The target is small ribosomal subunit protein bS20, from the PVC group of bacteria.

Target sequence: MPHHQAQKKSLRQDAKRYERNRSAKSRVRTLEKKLRATLAKGDVEGARAQFKDVQKALDHAKSRKLLKAETVSRKKGQLAKHVNALAASSAQ

Starting nanobody, numbered sequentially along its chain: QVQLVESGGGLVQPGGSLRLSCAASGFPFIMMSFAWFRQAPGKEREGVSWLPSLGGRATYVDSVKDRFTISRHNANNTVYLQMNMLKPEDTAIYYCAAYVGLYEDDVNLDYAYWGQGTQVTVSS

Modelled complex:
Amino acid sequence: MPHHQAQKKSLRQDAKRYERNRSAKSRVRTLEKKLRATLAKGDVEGARAQFKDVQKALDHAKSRKLLKAETVSRKKGQLAKHVNALAASSAQ
Amino acid sequence: QVQLVESGGGLVQPGGSLRLSCAASGFPFIMMSFAWFRQAPGKEREGVSWLPSLGGRATYVDSVKDRFTISRHNANNTVYLQMNMLKPEDTAIYYCAAYVGLYEDDVNLDYAYWGQGTQVTVSS
């Protein structure tokens, strides 16, 4: 009966993976919304800090294969452009 | 205070063209993404075209693709919608909206600012 025990362990691991994946997706969405609000307020230092948080969340989602590496790289690049543009506009 | 002012609407015959303008003030123009929406009589407002900040790629709803072109002119803080080959079903009030989009395909409007709208009527 080893096949039945292996199936039961796999099902428990699938359930844990599903919940971690759901939490990781929710974390990314939450942090993106927070960063968007901070950019709209013109808060450069807040945006810089939140950009780091979004990068970490994107990397975490990539490691769990929730997002492709190409997608994560593109999103990071686009976020960096926004933060840098805000910083440049505030320096004037 | 963010302000958006649309202009360029009017009455045009089927097959004709119009160019709508959206003058923006009160915020860093390059940081904002823009969109055009329209609302026909008795219908819900619908998105027409989107232009992300920082040189992102424009996108369009299928019904206007290849007929409408959204663009921005940073020197005068103005967004345009060139509408060619107009049809009676394009008749609507057209609204300009501005928002902070994080990505080129981001159409989240949680922080959107809206203009007053400009009427476009396509009729013989």

All structures and binding effects described here were predicted by computation, and none was measured.

The first variant put arginine in place of the binder's Tyr103, a CDR3 residue that hydrogen-bonded to the target's Glu32 and lay against Glu32, Lys75, Gln78 and Leu79. The modelled interaction got much weaker, and no reliable binding pose emerged. Arginine can pair with glutamate, but it probably could not replace the ring's packing.

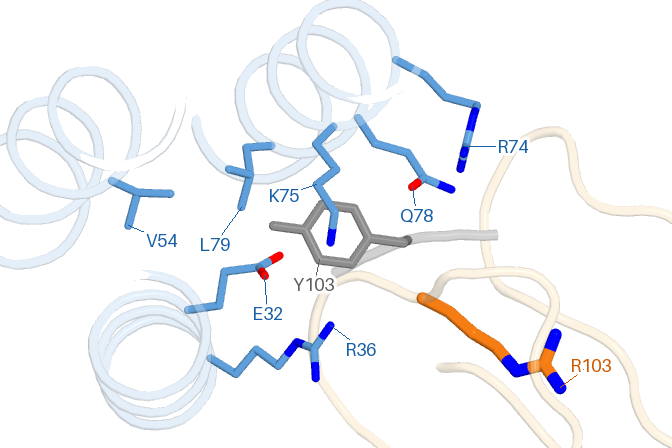
Arginine in place of Tyr103, with the old side chain gray, the new one orange, and target residues including Glu32 and Lys75 blue. Each close-up shows one of several predicted models, with close polar atoms joined by dashes; a bond that most other predictions lack is treated as absent in the text.

Returning to the starting design, the next variant had phenylalanine in place of Tyr103, keeping the ring without the hydroxyl. Predicted affinity fell sharply, again with no dependable pose. The hydroxyl's hydrogen bond to target Glu32 may therefore help hold the loop in position.

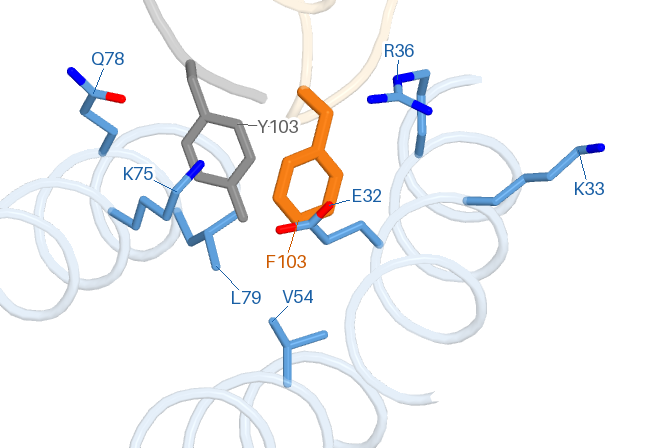
Phenylalanine in place of Tyr103, overlaid on the earlier pose near target Glu32 and Leu79.

Lysine in place of Tyr103 put a flexible, positive side chain where the ring had met target Glu32 and Lys75. This too was expected to reduce affinity greatly, and the binder could not be placed with confidence. Together, these variants suggested that the site favors ring and hydroxyl in combination.

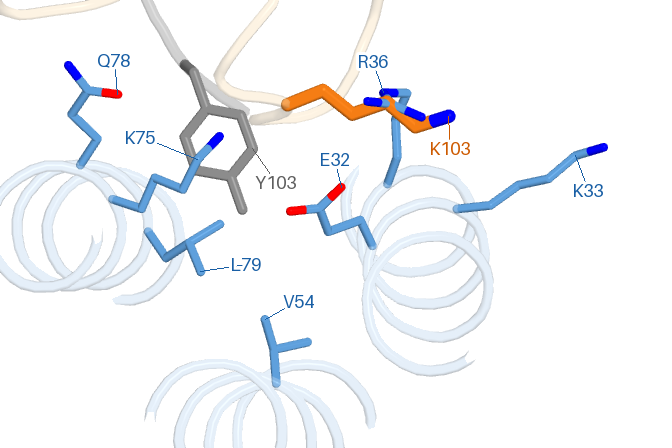
Lysine in place of Tyr103, overlaid on the earlier pose near target Glu32 and Lys75.

In CDR1, isoleucine went in place of Met31, which had rested against the target's His82, Ala85 and Leu86. The modelled interaction got stronger, and this became the working design. Isoleucine kept His82 and Leu86 as partners and traded Ala85 for Leu39. Its stiffer, branched side chain may fit better between the two target leucines.

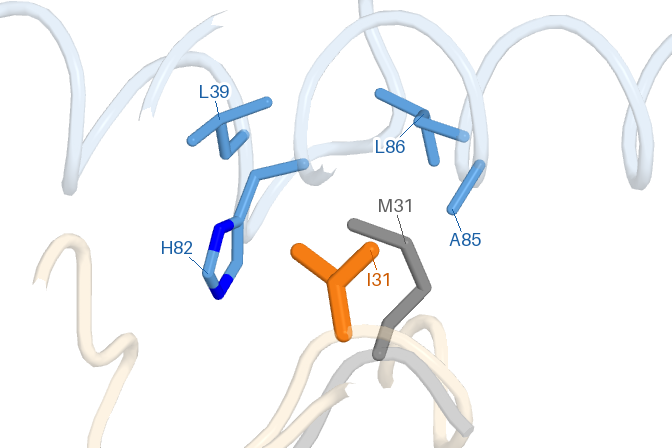
Isoleucine in place of Met31, with target Leu39, His82, Ala85 and Leu86.

Next came asparagine in place of Ser53, a CDR2 residue hydrogen-bonded to target His82. Predicted affinity hardly moved, so serine stayed. Asparagine kept the bond and also leaned on the histidine, while binder Tyr111 reached target Lys33. Binder Ile31 lost touch with His82, perhaps offsetting those gains.

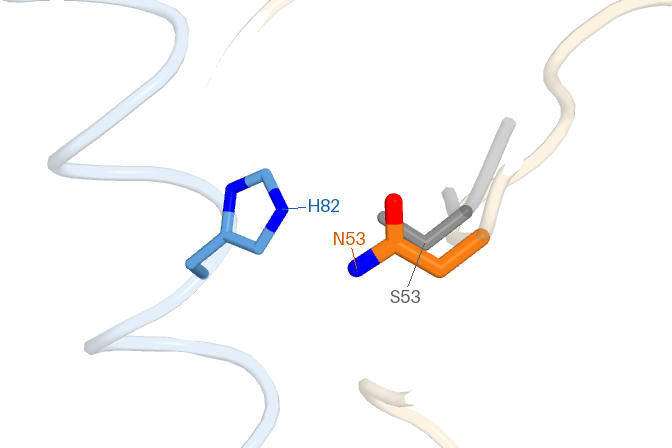
Asparagine in place of Ser53, beside target His82.

The binder's Val100 touched target Arg36, Leu39 and Ala40, with a backbone hydrogen bond to Arg36. Leucine in place of Val100 left the modelled interaction about the same and was not kept. It made the same contacts, so its extra carbon apparently added little.

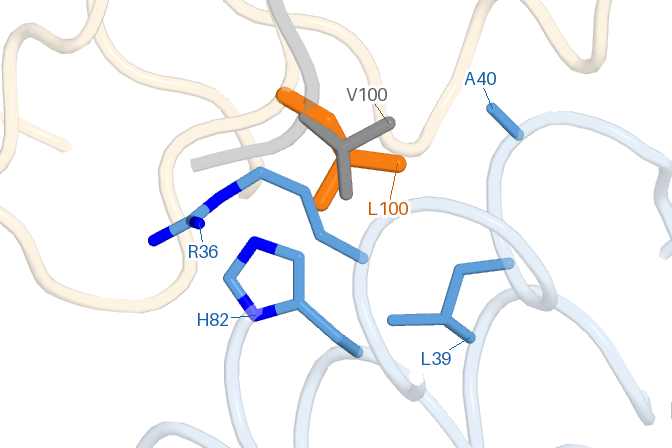
Leucine in place of Val100, with target Arg36, Leu39 and Ala40.

One variant combined phenylalanine in place of Leu54, threonine in place of Leu102 and lysine in place of Leu109. On the target, Leu54 had contacted Lys81, His82 and Ala85; Leu102 had nestled among Glu32, Leu35, Arg36 and Leu79; and Leu109 had grazed Arg36. The combination was expected to reduce affinity severely, and it gave no reliable pose. Losing nonpolar packing at position 102 is a plausible cause, but the changes cannot be separated.

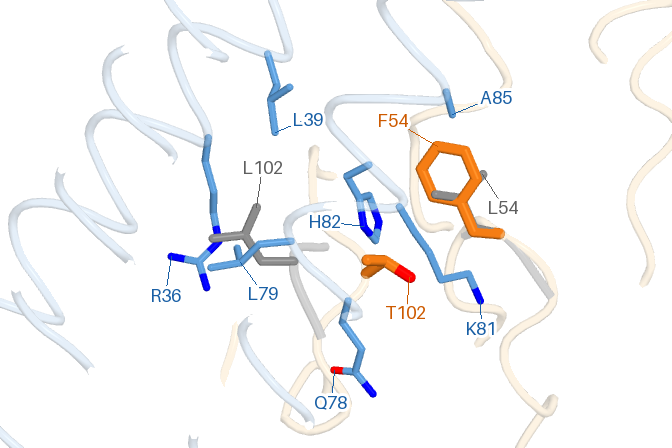
Threonine in place of Leu102 and phenylalanine in place of Leu54, overlaid on the earlier pose near target Arg36, Leu79 and His82.

Another put valine in place of Ile31, isoleucine in place of Leu102 and phenylalanine in place of Tyr103. Ile31 had touched target Leu39, His82 and Leu86, while the other two shared the surface around Glu32 and Leu79. The modelled interaction became far weaker. The binder shifted, carrying Phe103 toward target Lys25, Val28 and Arg29, and its Leu54 lost a backbone hydrogen bond to target Lys81. New salt bridges from binder Asp105 and Asp106 to target Lys75 and Lys25 apparently could not compensate.

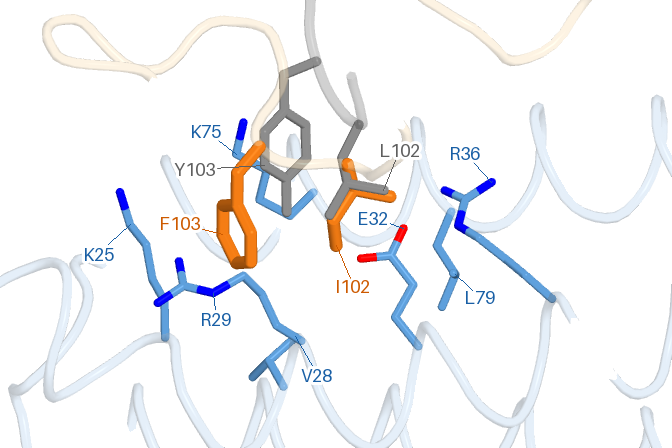
Isoleucine in place of Leu102 and phenylalanine in place of Tyr103, with the old binder overlaid on the new pose near target Val28, Glu32 and Lys75.

Tyrosine in place of Leu54 altered the CDR2 residue that lay against target Lys81, His82 and Ala85. Predicted affinity dropped steeply. Tyrosine touched only His82, and the backbone hydrogen bond to Lys81 disappeared. The ring may be too bulky to let the loop sit close to this helix.

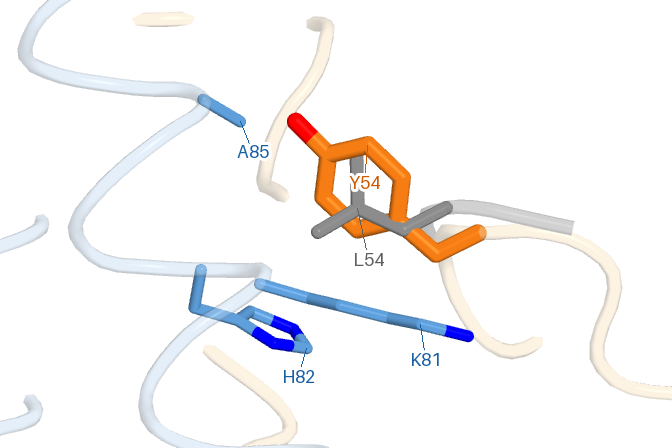
Tyrosine in place of Leu54, with target Lys81, His82 and Ala85.

Phenylalanine in place of Tyr103, the hydrogen-bond partner of target Glu32, was then tried alone in the working design carrying Ile31. Once more the modelled interaction got much weaker. The ring met target Glu32, Val54 and Lys75 in a shifted pose, and binder Val100 lost its hydrogen bond to Arg36 and its contacts with Leu39 and Ala40. This supported the idea that the hydroxyl helps align the whole loop.

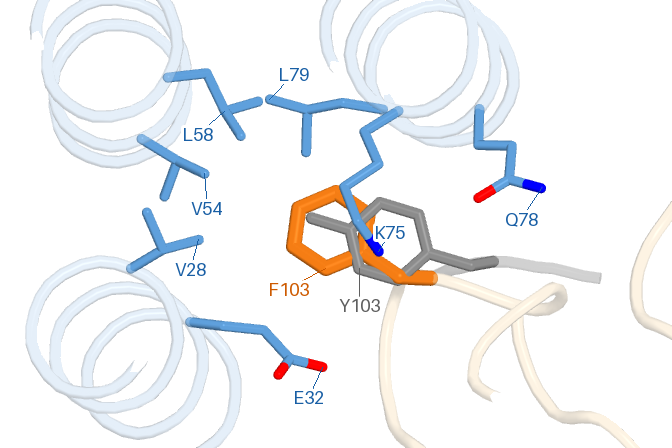
Phenylalanine in place of Tyr103, with target Glu32, Val54 and Lys75.

Asparagine in place of Leu54 brought a polar group of similar size to the contact with target Lys81, His82 and Ala85. The change was expected to reduce affinity. The backbone hydrogen bond to Lys81 survived, but packing narrowed to His82, which binder Ile31 no longer touched. Read alongside the tyrosine result, this suggested that both leucine's size and its nonpolar character matter.

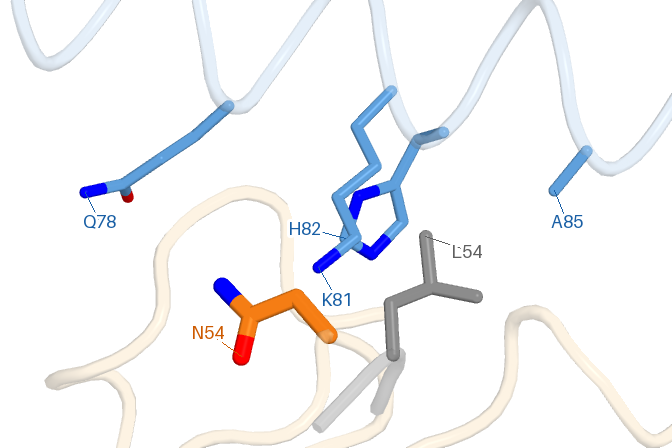
Asparagine in place of Leu54, with target Gln78, Lys81, His82 and Ala85.

Farther along CDR3, aspartate went in place of Tyr111, which had no consistent contact with the target. This was expected to enhance affinity, and it joined the working design. Asp111 only brushed target Lys33, while binder Asn108 settled against Arg36. Backbone hydrogen bonds to target Arg36 and Gln78 were lost, as was binder Ile31's contact with His82. A negative charge may suit this positive stretch of the target, though the contacts alone do not explain the gain.

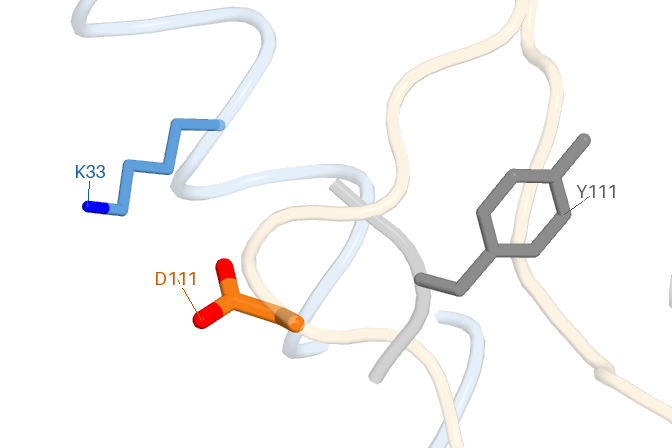
Aspartate in place of Tyr111 near target Lys33, with the old binder overlaid on the new pose.

Threonine in place of Ile30, leucine in place of Ser53 and tryptophan in place of Asn108 arrived together. Ile30 had skimmed target Ala85 and Ser89, Ser53 had hydrogen-bonded to His82, and Asn108 had leaned on Arg36. The modelled interaction weakened. Leu53 touched His82 without a hydrogen bond, Trp108 stayed on Arg36, and Thr30 just reached Ser89. Binder Leu54 also lost its bond to target Lys81 and its contact with Ala85, so a disturbed CDR2 is a possible cause, although no change was isolated.

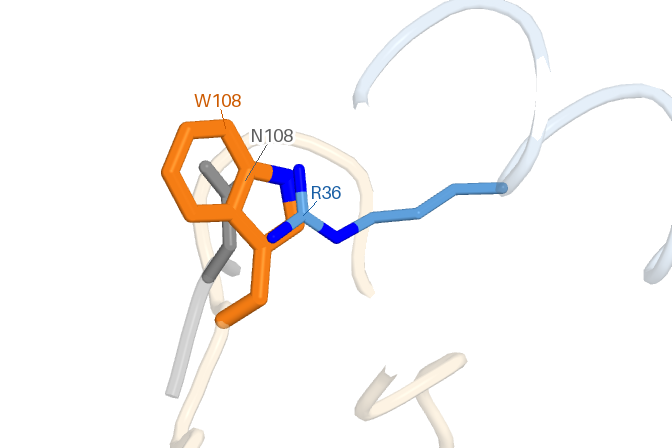
Tryptophan in place of Asn108, beside target Arg36.

Threonine in place of Pro28 changed a CDR1 residue resting on target Ala40 and Leu86. Predicted affinity was essentially unchanged, and proline stayed. Threonine retained only the Leu86 contact, suggesting that this position's contact with Ala40 contributed little.

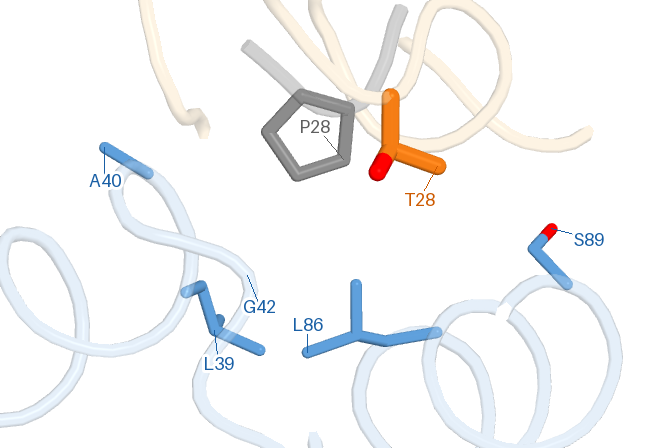
Threonine in place of Pro28, with target Ala40, Gly42 and Leu86.

Arginine then went in place of Ile30, which made glancing contact with target Ala85 and Ser89. The modelled interaction held steady, and the change was set aside. Arginine merely grazed Ser89, as might be expected at the rim of an interface.

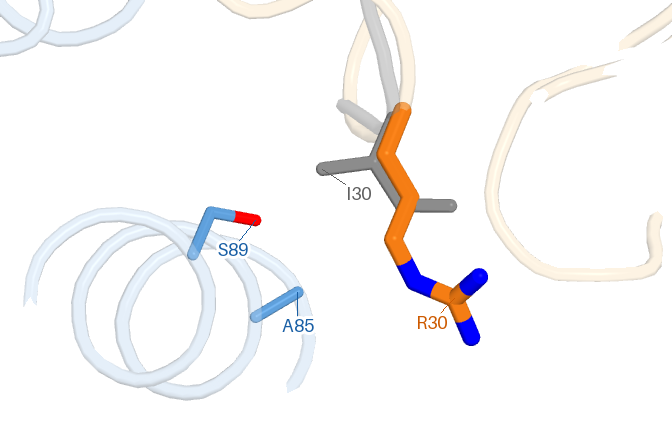
Arginine in place of Ile30, near target Ala85 and Ser89.

Arginine in place of Asn108 altered a binder residue lying against target Arg36. It made no clear difference to predicted affinity and was not adopted. The two arginines touched, bringing like charges together. Arg36 switched its salt bridge from binder Asp106 to Asp111, an exchange that may have left the overall balance similar.

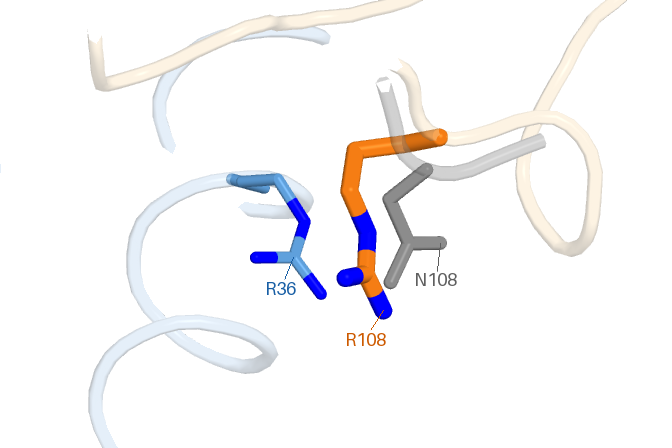
Arginine in place of Asn108, beside target Arg36.

The binder's Gly101 made a backbone hydrogen bond to target His82. With serine in place of Gly101, the modelled interaction was about as strong as before, so glycine remained. The bond persisted, presumably because it does not depend on a side chain.

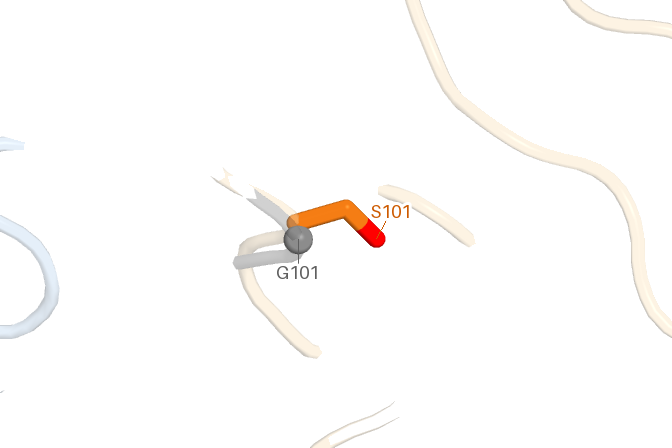
Serine in place of Gly101, with no target residue near enough to be drawn.

Another variant carried asparagine in place of Phe27, lysine in place of Gly101 and tryptophan in place of Tyr113. Both original aromatic residues had lightly touched target Ala40, and the glycine had bonded to His82. Predicted affinity stayed level, leaving the working design as it was. Lys101 kept the backbone bond, Asn27 still grazed Ala40, and Trp113 met it more fully. Binder Glu104 regained its backbone bond to target Gln78, but Leu102 and Asn108 lost contact with target Leu35 and Arg36, respectively. Gains and losses may have cancelled.

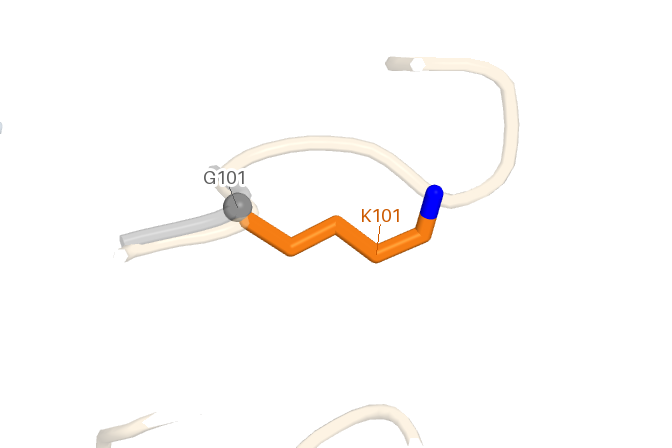
Lysine in place of Gly101, with no target residue close enough to show.

Phenylalanine in place of Met32 was combined with glutamine in place of Gly101 and glutamate in place of Asp106. Met32 had lacked a steady target contact, Gly101 had bonded to target His82, and Asp106 had formed a salt bridge with target Arg36. The modelled interaction got stronger, and all three changes were kept. Phe32 reached target Ala40, Gln101 preserved the backbone bond, and Glu106 paired with target Lys75 instead. Binder Glu104 also recovered its backbone bond to Gln78. The added nonpolar contact and glutamate's longer reach could both have helped, but no single change can take the credit.

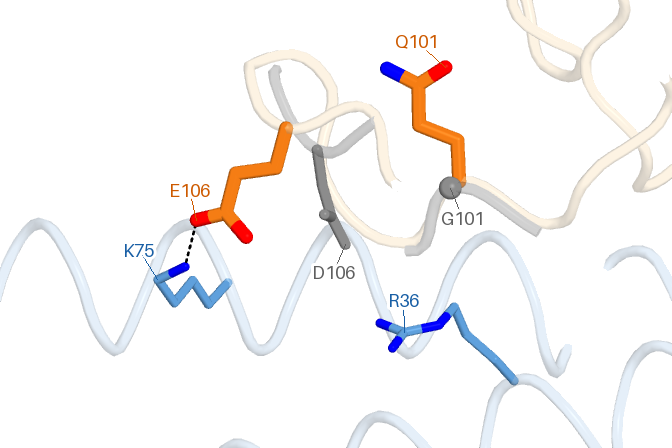
Glutamate in place of Asp106 and glutamine in place of Gly101, with target Arg36 and Lys75.

That variant was the best overall. Carrying Ile31, Phe32, Gln101, Glu106 and Asp111, it had a confidently modelled interface and a much stronger predicted interaction than the starting nanobody.

Final sequence: QVQLVESGGGLVQPGGSLRLSCAASGFPFIIFSFAWFRQAPGKEREGVSWLPSLGGRATYVDSVKDRFTISRHNANNTVYLQMNMLKPEDTAIYYCAAYVQLYEDEVNLDDAYWGQGTQVTVSS

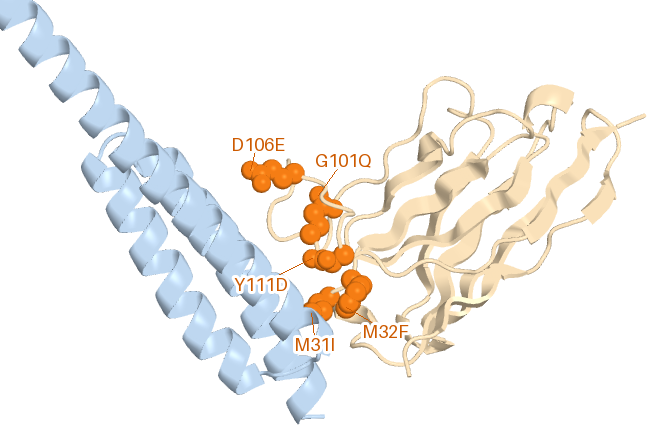
The whole final complex, with the target pale blue, the binder pale orange, and side chains that differ from the start as orange spheres.

For this target, the predictions favor a binder anchored by tyrosine at 103, with its ring against target Lys75, Gln78 and Leu79 and a hydrogen bond to Glu32. They also favor medium-sized nonpolar side chains along the helices: leucine at 54 against target Lys81, His82 and Ala85, isoleucine at 31 between Leu39 and Leu86, and valine or leucine at 100 by Leu39 and Ala40. Leucine at 102 looks worth keeping, although it was only changed in combinations. Binder positions 101 and 104 contribute backbone hydrogen bonds, and 101 accepts varied side chains.

Around that core, the predictions favor aspartate at 111 near target Lys33 and, as a set, phenylalanine at 32, glutamine at 101 and glutamate at 106. The single changes tried at binder positions 28, 30, 53 and 108 made little difference. What the predictions most clearly discourage is removing the hydroxyl at 103, swapping that tyrosine for a positive residue, or putting a bulky ring or a polar side chain at 54.